Researcher: The target is an ATP-binding cassette domain-containing protein from Streptomyces.

Target sequence: MAVRTTGVPVLAADGATVAVGGTTLLAPTTFAVAPGGFWCVTGGNGSGKTTLLRAFLGSRSLTGGSCSIGGEPADMARPSHRRVLASLVEPVPIARDMTLREQVSLVAASWYGNTSDTAGRAEGIIERLGLSPFVERFPHQVSSGQLQLFSLALTFVRPARAALLDEPERHLDDHRVGLVAGLIAERAEQGTAFLVATHEAALVEACDGRVELG

Starting minibinder: ITEEQFDRVVADMYELNEQVEPIIRKRWSLVLREDQIDEHVEWIIRVMMKRLVELMHEYDPNADPGDFRGRIDELAEEFKRRLKKLLRALR

Predicted structure:
């Protein structure tokens, strides 16, 4: 069986450790995700899945080891890392008084400019995630599942070489989990690296690799 | 629409502006050229001004934004200044 040959990993951790007040939040963890890799982070609640994702984002400081983006120590203060990495990790800011379409379009335009191609990108992700019937609503006028799909739309509409997704299945029924899994797989085939913290069997079965915590 | 009602619309618009800023700061890690900043700000302002008219119409379906043009223009320019400052700080 041939091992897939990869260049510089887009996401990597080397003994990444987080401890706070003597309590270990993330045990030493080592892995690498190549371009186009679809990797899942598994483990029980409290095993460190969200902590690992936050370590890449800098919202949780490492106490040992390293996390890297494109071969460089992860540092979201660097514009180059912000351009590379999209994330769906709490908190997810949402404008209560803008419609779903307006906010997805805002994100698309901020990355691609205000062109017809940009409008098509916004509409494409809205349609792909089944949001078209709800697109003119405000966030408080939709269900928690619809709000989750909206947050995914905001995450996927921008360009990225890597994405961190923390329980993207939250609040979704089996059909909608399937839509999300399909979108992730498609973007991975196009070269995006994914690290997905999940309990959902459908996502775990779709993964190329796993990081098992705890 | 009365001036008091329009004052409440203005207050709602400042609240909307405060909701947009975290999206820009946290959701989009942008490196923008100066010409991209102007384009992005103009787009955001158009969305916000559309919402302003909709809020006016919630108080009075016959409200004419032209009756408050000077104040609306001042508000748009204020929000442009705030958004440009924010986006430049993120560069």
């Amino acid at each position: 069986m041939a091992v897939r040959t990869t260049g510089v990993p887009v996401l990597a951790a080397d003994g990444a450790t987080v401890a706070v007040g003597g309590t270990t939040l993330l045990a030493p963890t080592t892995f690498a995700v190549a371009p186009g890799g679809f990797w899942c982070v598994t483990g029980g609640n409290g095993s460190g899945k969200t902590t690992l994702l936050r370590a890449f984002l800098g919202s949780r400081s490492l106490t040992g080891g390293s996390c890297s983006i494109g071969g460089e120590p992860a540092d979201m203060a660097r514009p180059s890392h912000r351009r590379v990495l999209a994330s769906l990790v709490e908190p997810v800011p949402i404008a209560r008084d803008m419609t779903l379409r307006e906010q997805v379009s805002l994100v698309a335009a901020s990355w691609y400019g205000n062109t017809s191609d940009t409008a098509g990108r916004a509409e494409g992700i809205i349609e792909r995630l089944g949001l078209s019937p709800f697109v003119e609503r405000f966030p408080h006028q939709v269900s928690s599942g619809q709000l989750q799909l909206f947050s995914l739309a905001l995450t996927f509409v921008r360009p990225a070489r890597a994405a961190l997704l923390d329980e993207p299945e939250r609040h979704l029924d089996d059909h909608r989990v399937g839509l999300v899994a399909g979108l992730i797989a498609e973007r991975a085939e196009q070269g995006t690296a994914f690290l997905v913290a999940t309990h959902e069997a459908a996502l775990v079965e779709a993964c190329d690799g796993r990081v098992e915590l705890g | 629409i009365t001036e008091e009602q329009f004052d409440r619309v203005v207050a709602d618009m400042y609240e909307l502006n405060e909701q947009v800023e975290p999206i820009i700061r946290k959701r989009w890690s942008l490196v923008l050229r100066e010409d991209q900043i102007d384009e992005h700000v103009e787009w955001i302002i158009r969305v916000m001004m559309k919402r302003l008219v909709e809020l006016m119409h919630e108080y009075d379906p016959n409200a004419d934004p032209g009756d408050f043009r000077g104040r609306i223009d001042e508000l748009a320019e204020e929000f442009k200044r705030r958004l440009k400052k924010l986006l430049r700080a993120l560069r």

Modeller: All structures and binding outcomes here are computed predictions, not experimental measurements.

Researcher: What does R51Y do in the binder's second helix?

Modeller: It ranks far worse than the start. Arg51 forms a salt bridge with the target's Glu102, hydrogen-bonds to its Asp97 backbone and rests against its Phe138. Tyrosine lacks the positive charge, a plausible cause, but the variant cannot be placed reliably.

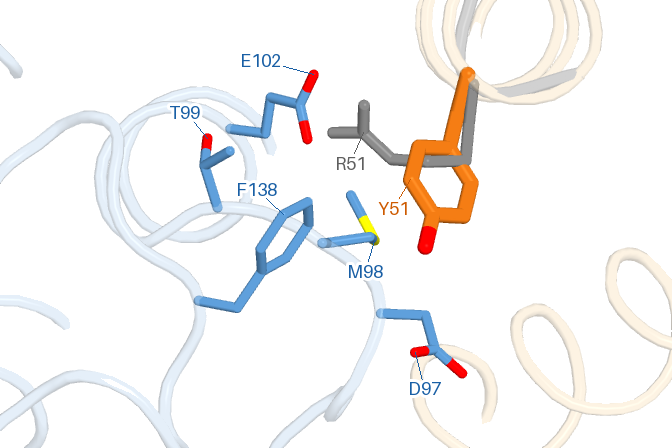
R51Y overlaid on the earlier pose, with the old side chain gray, the new one orange, and target residues including Asp97, Glu102 and Phe138 blue. Throughout, dashed lines are the polar contacts of just the one model drawn; some don't hold up in repeat predictions, and the text doesn't count them.

Researcher: And P22A, in the first helix?

Modeller: The modelled interface improves greatly, making this the current lead. Both residues touch target Pro93. Elsewhere, binder Ile23 and His40 gain contact with target Leu106, while binder Gln19 lets go of target Asp97. Alanine probably suits the helix better, since proline cannot donate a backbone hydrogen bond.

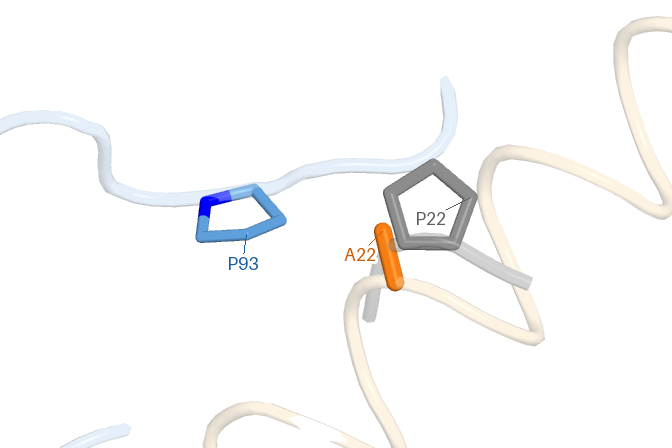
P22A beside target Pro93.

Researcher: What about E15W/R51L, one replacement in each of those helices?

Modeller: The pair ranks far lower than the current lead, and its pose is uncertain. Glu15 has no stable partner in the lead, whereas leucine at 51 cannot pair with the charge of target Glu102. That points to R51L without clearing E15W.

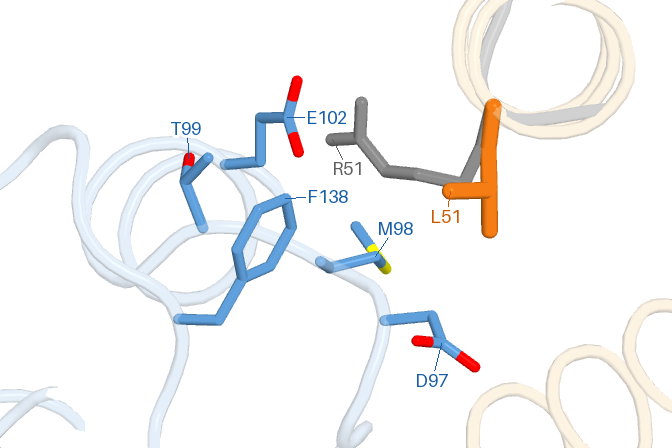
R51L overlaid on the earlier pose, near target Asp97, Glu102 and Phe138.

Researcher: How does W28Y fare, in the loop between those helices?

Modeller: It is predicted to be harmful. Tyrosine keeps tryptophan's contact with target Ser110 and adds packing and a hydrogen bond at target Leu106, so the contacts do not explain the decline.

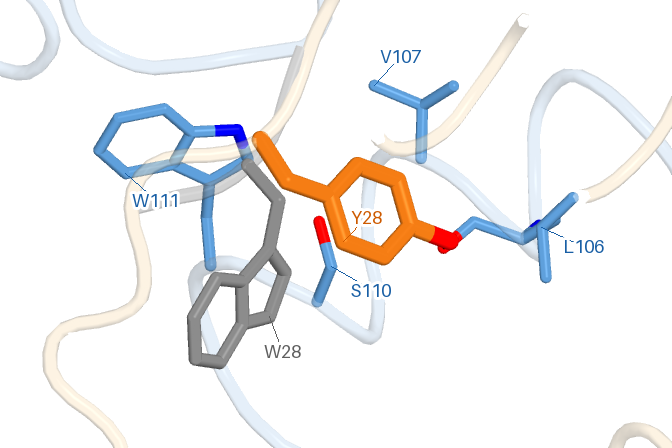
W28Y near target Leu106 and Ser110.

Researcher: Next, V20S/H40L, in the first and second helices?

Modeller: This round ranks worse. Leucine still meets target Ala109 and Ser110, but loses histidine's hydrogen bond to Ser110 and its contact with target Leu106. Val20 grazes target Met98 and Leu106, and serine only Met98. Either replacement could be responsible.

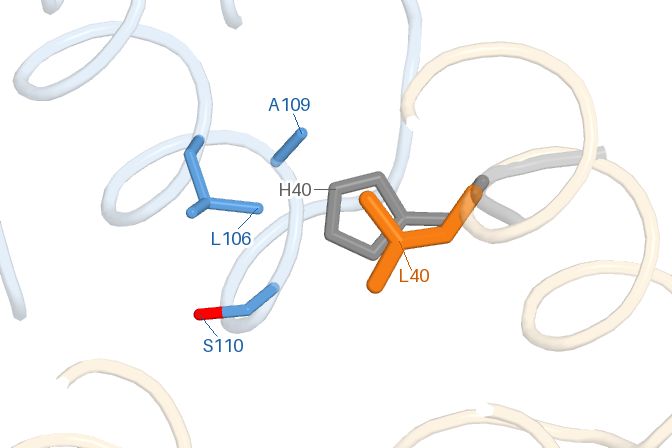
H40L against target Leu106, Ala109 and Ser110.

Researcher: What happens with L55K, in the second helix?

Modeller: It is predicted to boost binding and joins the current lead. Leucine has no consistent partner, while lysine reaches target Asp97 and forms a salt bridge. An extra positive charge appears to suit this acidic patch.

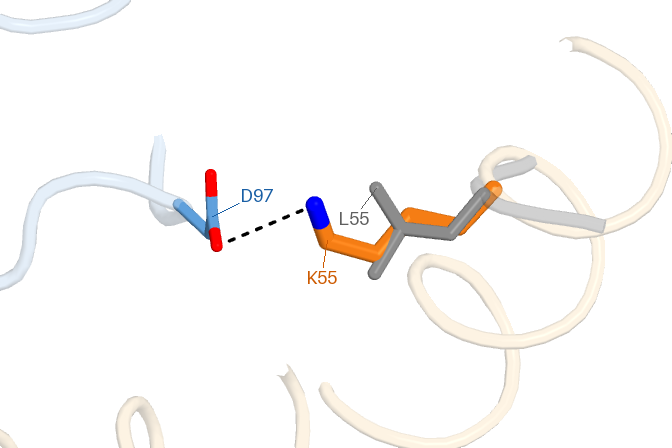
L55K beside target Asp97.

Researcher: And W28Y/S29G together in the loop?

Modeller: The pair ranks higher, and both are carried forward. Position 28 stays against target Ser110. Glycine gives up serine's hydrogen bonds to the target's Pro79 and Arg83 backbones, only brushing that surface. Because W28Y alone ranks worse in an earlier lead, glycine's flexibility may be the benefit, though S29G is never assessed alone.

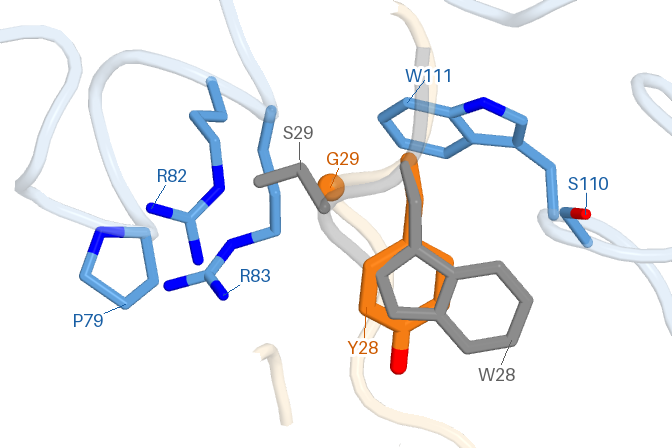
W28Y/S29G near target Pro79, Arg83 and Ser110.

Researcher: What of Q36Y/E39T, early in the second helix?

Modeller: The modelled interface deteriorates. Gln36 skims target Tyr112 and Gly113, and Glu39 lies against target Asn114; neither new residue holds a contact. Binder Trp43 also leaves target Glu102. The two replacements' effects cannot be separated.

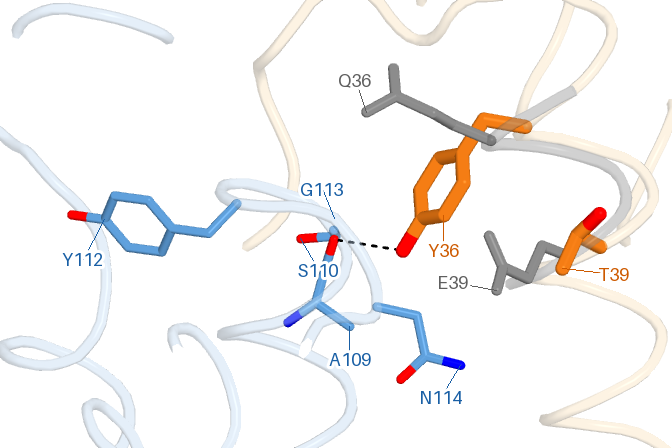
Q36Y/E39T near target Tyr112, Gly113 and Asn114.

Researcher: How about V20G, in the first helix?

Modeller: It ranks far lower. Valine's faint contacts with target Met98 and Leu106 vanish, as does binder Trp43's with target Glu102. That seems little for such a fall, so glycine may also destabilize the helix or leave a cavity.

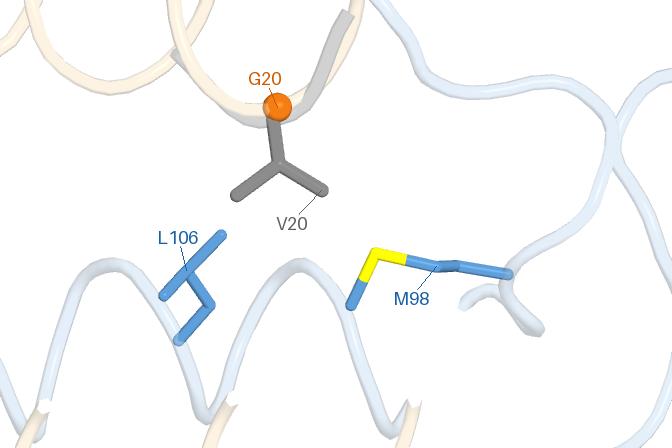
V20G near target Met98 and Leu106.

Researcher: And I23Q, one turn along?

Modeller: It ranks about the same, so the current lead stands. Isoleucine lies against target Pro93, Ile94, Ala95 and Leu106; glutamine instead hydrogen-bonds to target Gln103 and touches Val107. Neighbouring binder residues both gain and lose contacts, which may balance out.

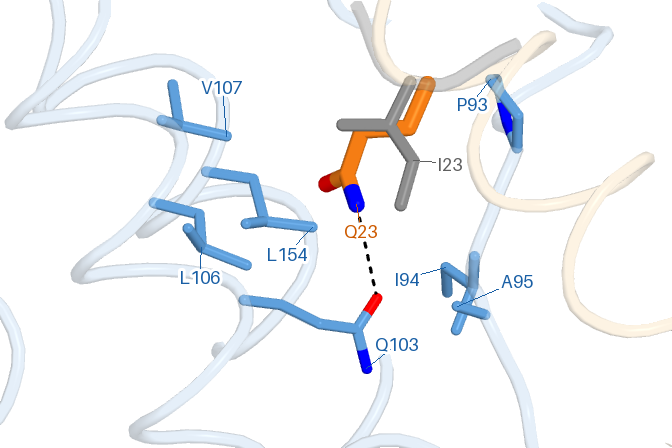
I23Q among target Pro93, Ile94, Ala95, Gln103 and Val107.

Researcher: What does L30G do in the loop?

Modeller: It is predicted to be helpful and enters the current lead. Leucine's packing against target Trp111 gives way to a hydrogen bond between the glycine backbone and target Arg83, which binder Val31 now touches too. Glycine probably lets the loop settle closer to that arginine.

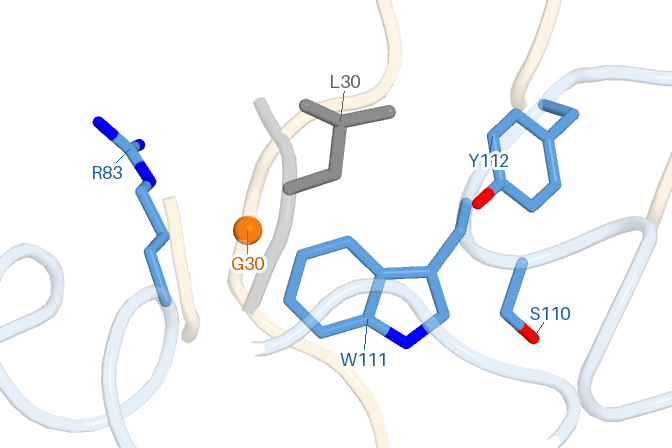
L30G near target Arg83 and Trp111.

Researcher: And K55M, in the second helix?

Modeller: The ranking hardly moves, and lysine stays. Methionine still touches target Asp97, without the salt bridge. Since the original leucine makes no lasting contact, reaching Asp97 may matter more than charge.

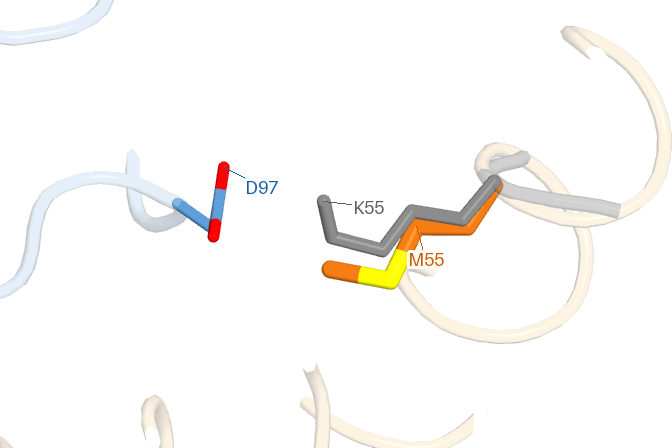
K55M beside target Asp97.

Researcher: What about Q36H, in the same helix?

Modeller: It is predicted to be harmless, but is not kept. Glutamine's glancing contacts with target Tyr112 and Gly113 disappear, suggesting they contribute little.

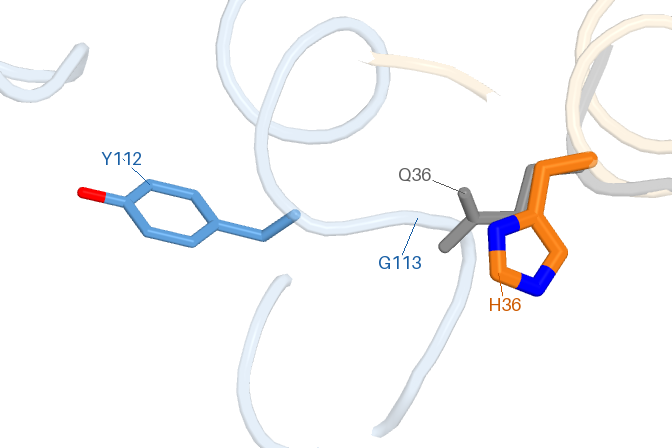
Q36H near target Tyr112 and Gly113.

Researcher: How does L32T/R51M do, in the loop and second helix?

Modeller: It is predicted to diminish binding sharply. Methionine preserves packing with target Asp97 and Phe138 but loses the hydrogen bond and the salt bridge to target Glu102, which binder Lys50 takes up. Threonine loses leucine's contact with target Ser110, and the loop's hold on target Arg83 loosens. Both replacements may contribute, though every variant lacking Arg51 ranks far worse.

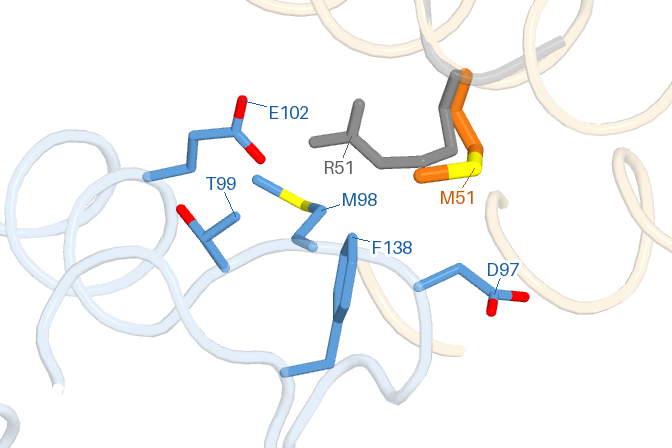
R51M near target Asp97, Glu102 and Phe138.

Researcher: And G29D, in the loop?

Modeller: That ranks lower. Aspartate retains the backbone hydrogen bond that glycine now makes to target Arg83, and adds salt bridges with target Arg82 and Arg83. However, binder Lys26 and Leu90 lose hydrogen bonds to target Val89 and Arg82, respectively. Accommodating a side chain here may cost more than charge pairing returns.

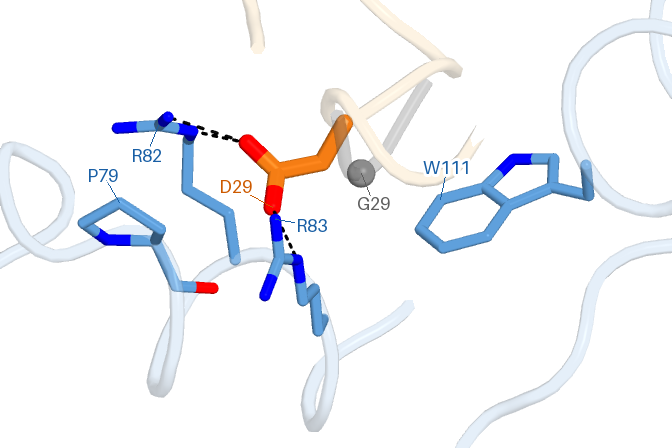
G29D among target Pro79, Arg82, Arg83 and Trp111.

Researcher: What about R27H, at the end of the first helix?

Modeller: It ranks level with the current lead, which keeps arginine. Histidine drops the hydrogen bonds to target Ser87 and Thr155 but retains packing with target Val107 and Leu154 and the backbone bond to target Trp111. Those shared contacts seem sufficient.

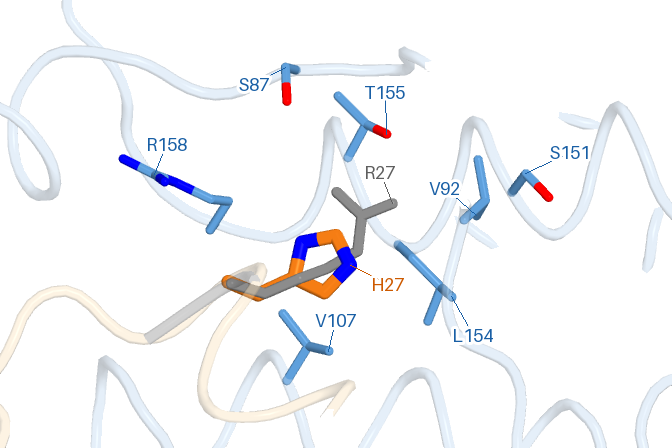
R27H near target Ser87, Val107, Leu154 and Thr155.

Researcher: And Y28N, in the loop?

Modeller: The ranking is essentially unchanged, and tyrosine remains. Tyrosine rests on target Ser110, which asparagine only grazes, so a ring appears dispensable in this version of the loop.

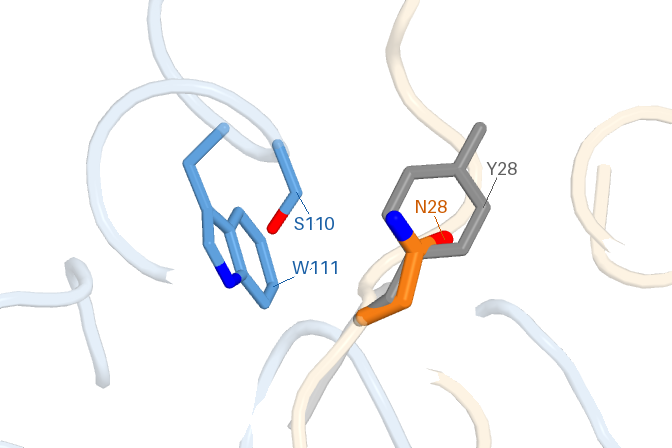
Y28N near target Ser110 and Trp111.

Researcher: What does K26W do, in the first helix?

Modeller: It is predicted to be neutral and is not adopted. Tryptophan keeps contact with target Pro93 while losing lysine's hydrogen bonds to target Ser87 and Val89. Its broad ring may compensate, or those bonds may matter little.

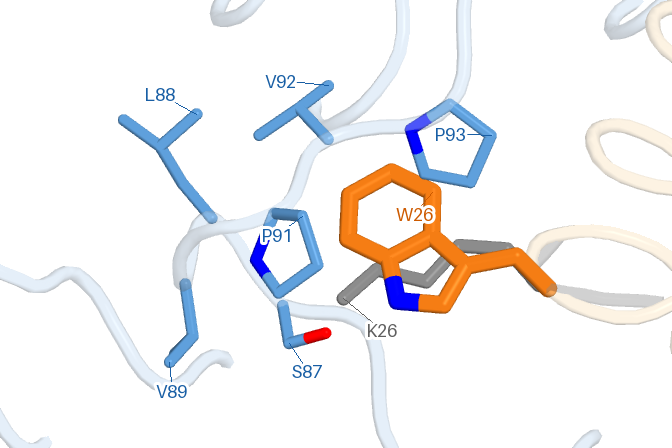
K26W near target Ser87, Val89 and Pro93.

Researcher: Which design ranks best overall?

Modeller: The one carrying P22A/W28Y/S29G/L30G/L55K. It ranks far better than the start, and its interface is predicted with confidence.

Final sequence: ITEEQFDRVVADMYELNEQVEAIIRKRYGGVLREDQIDEHVEWIIRVMMKRLVEKMHEYDPNADPGDFRGRIDELAEEFKRRLKKLLRALR

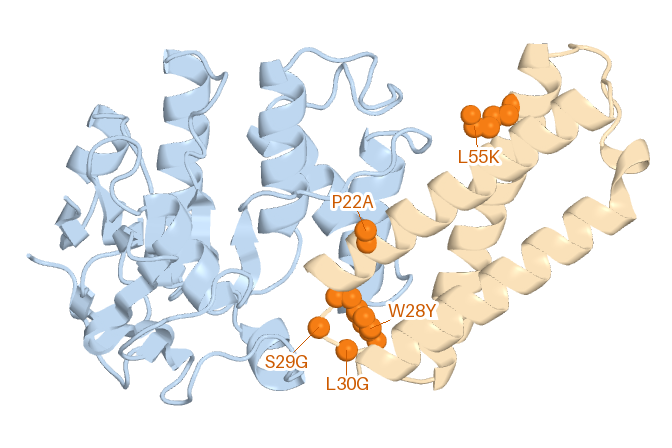
The final complex, with the target pale blue, the binder pale orange and the replaced side chains as orange spheres.

Researcher: What does this target want from a binder?

Modeller: The predictions favor arginine at binder position 51, facing target Asp97, Glu102 and Phe138, and a long side chain such as lysine or methionine at 55 to reach Asp97. In the first helix they prefer alanine to proline at 22, and valine at 20. In the loop they favor glycines at 29 and 30, whose backbones bond to target Arg83.

Binder Ile23, His40, Trp43 and Ile44 surround target Leu106 in the model, although 23 also accepts glutamine, 40 is changed only in a pair, and the other two are never varied. Positions 26, 27, 28 and 36 each tolerate at least one quite different side chain.

The predictions argue against removing Arg51, putting glycine at 20, or placing aspartate at 29 merely because target arginines lie nearby. Added contacts do not reliably make a design rank higher.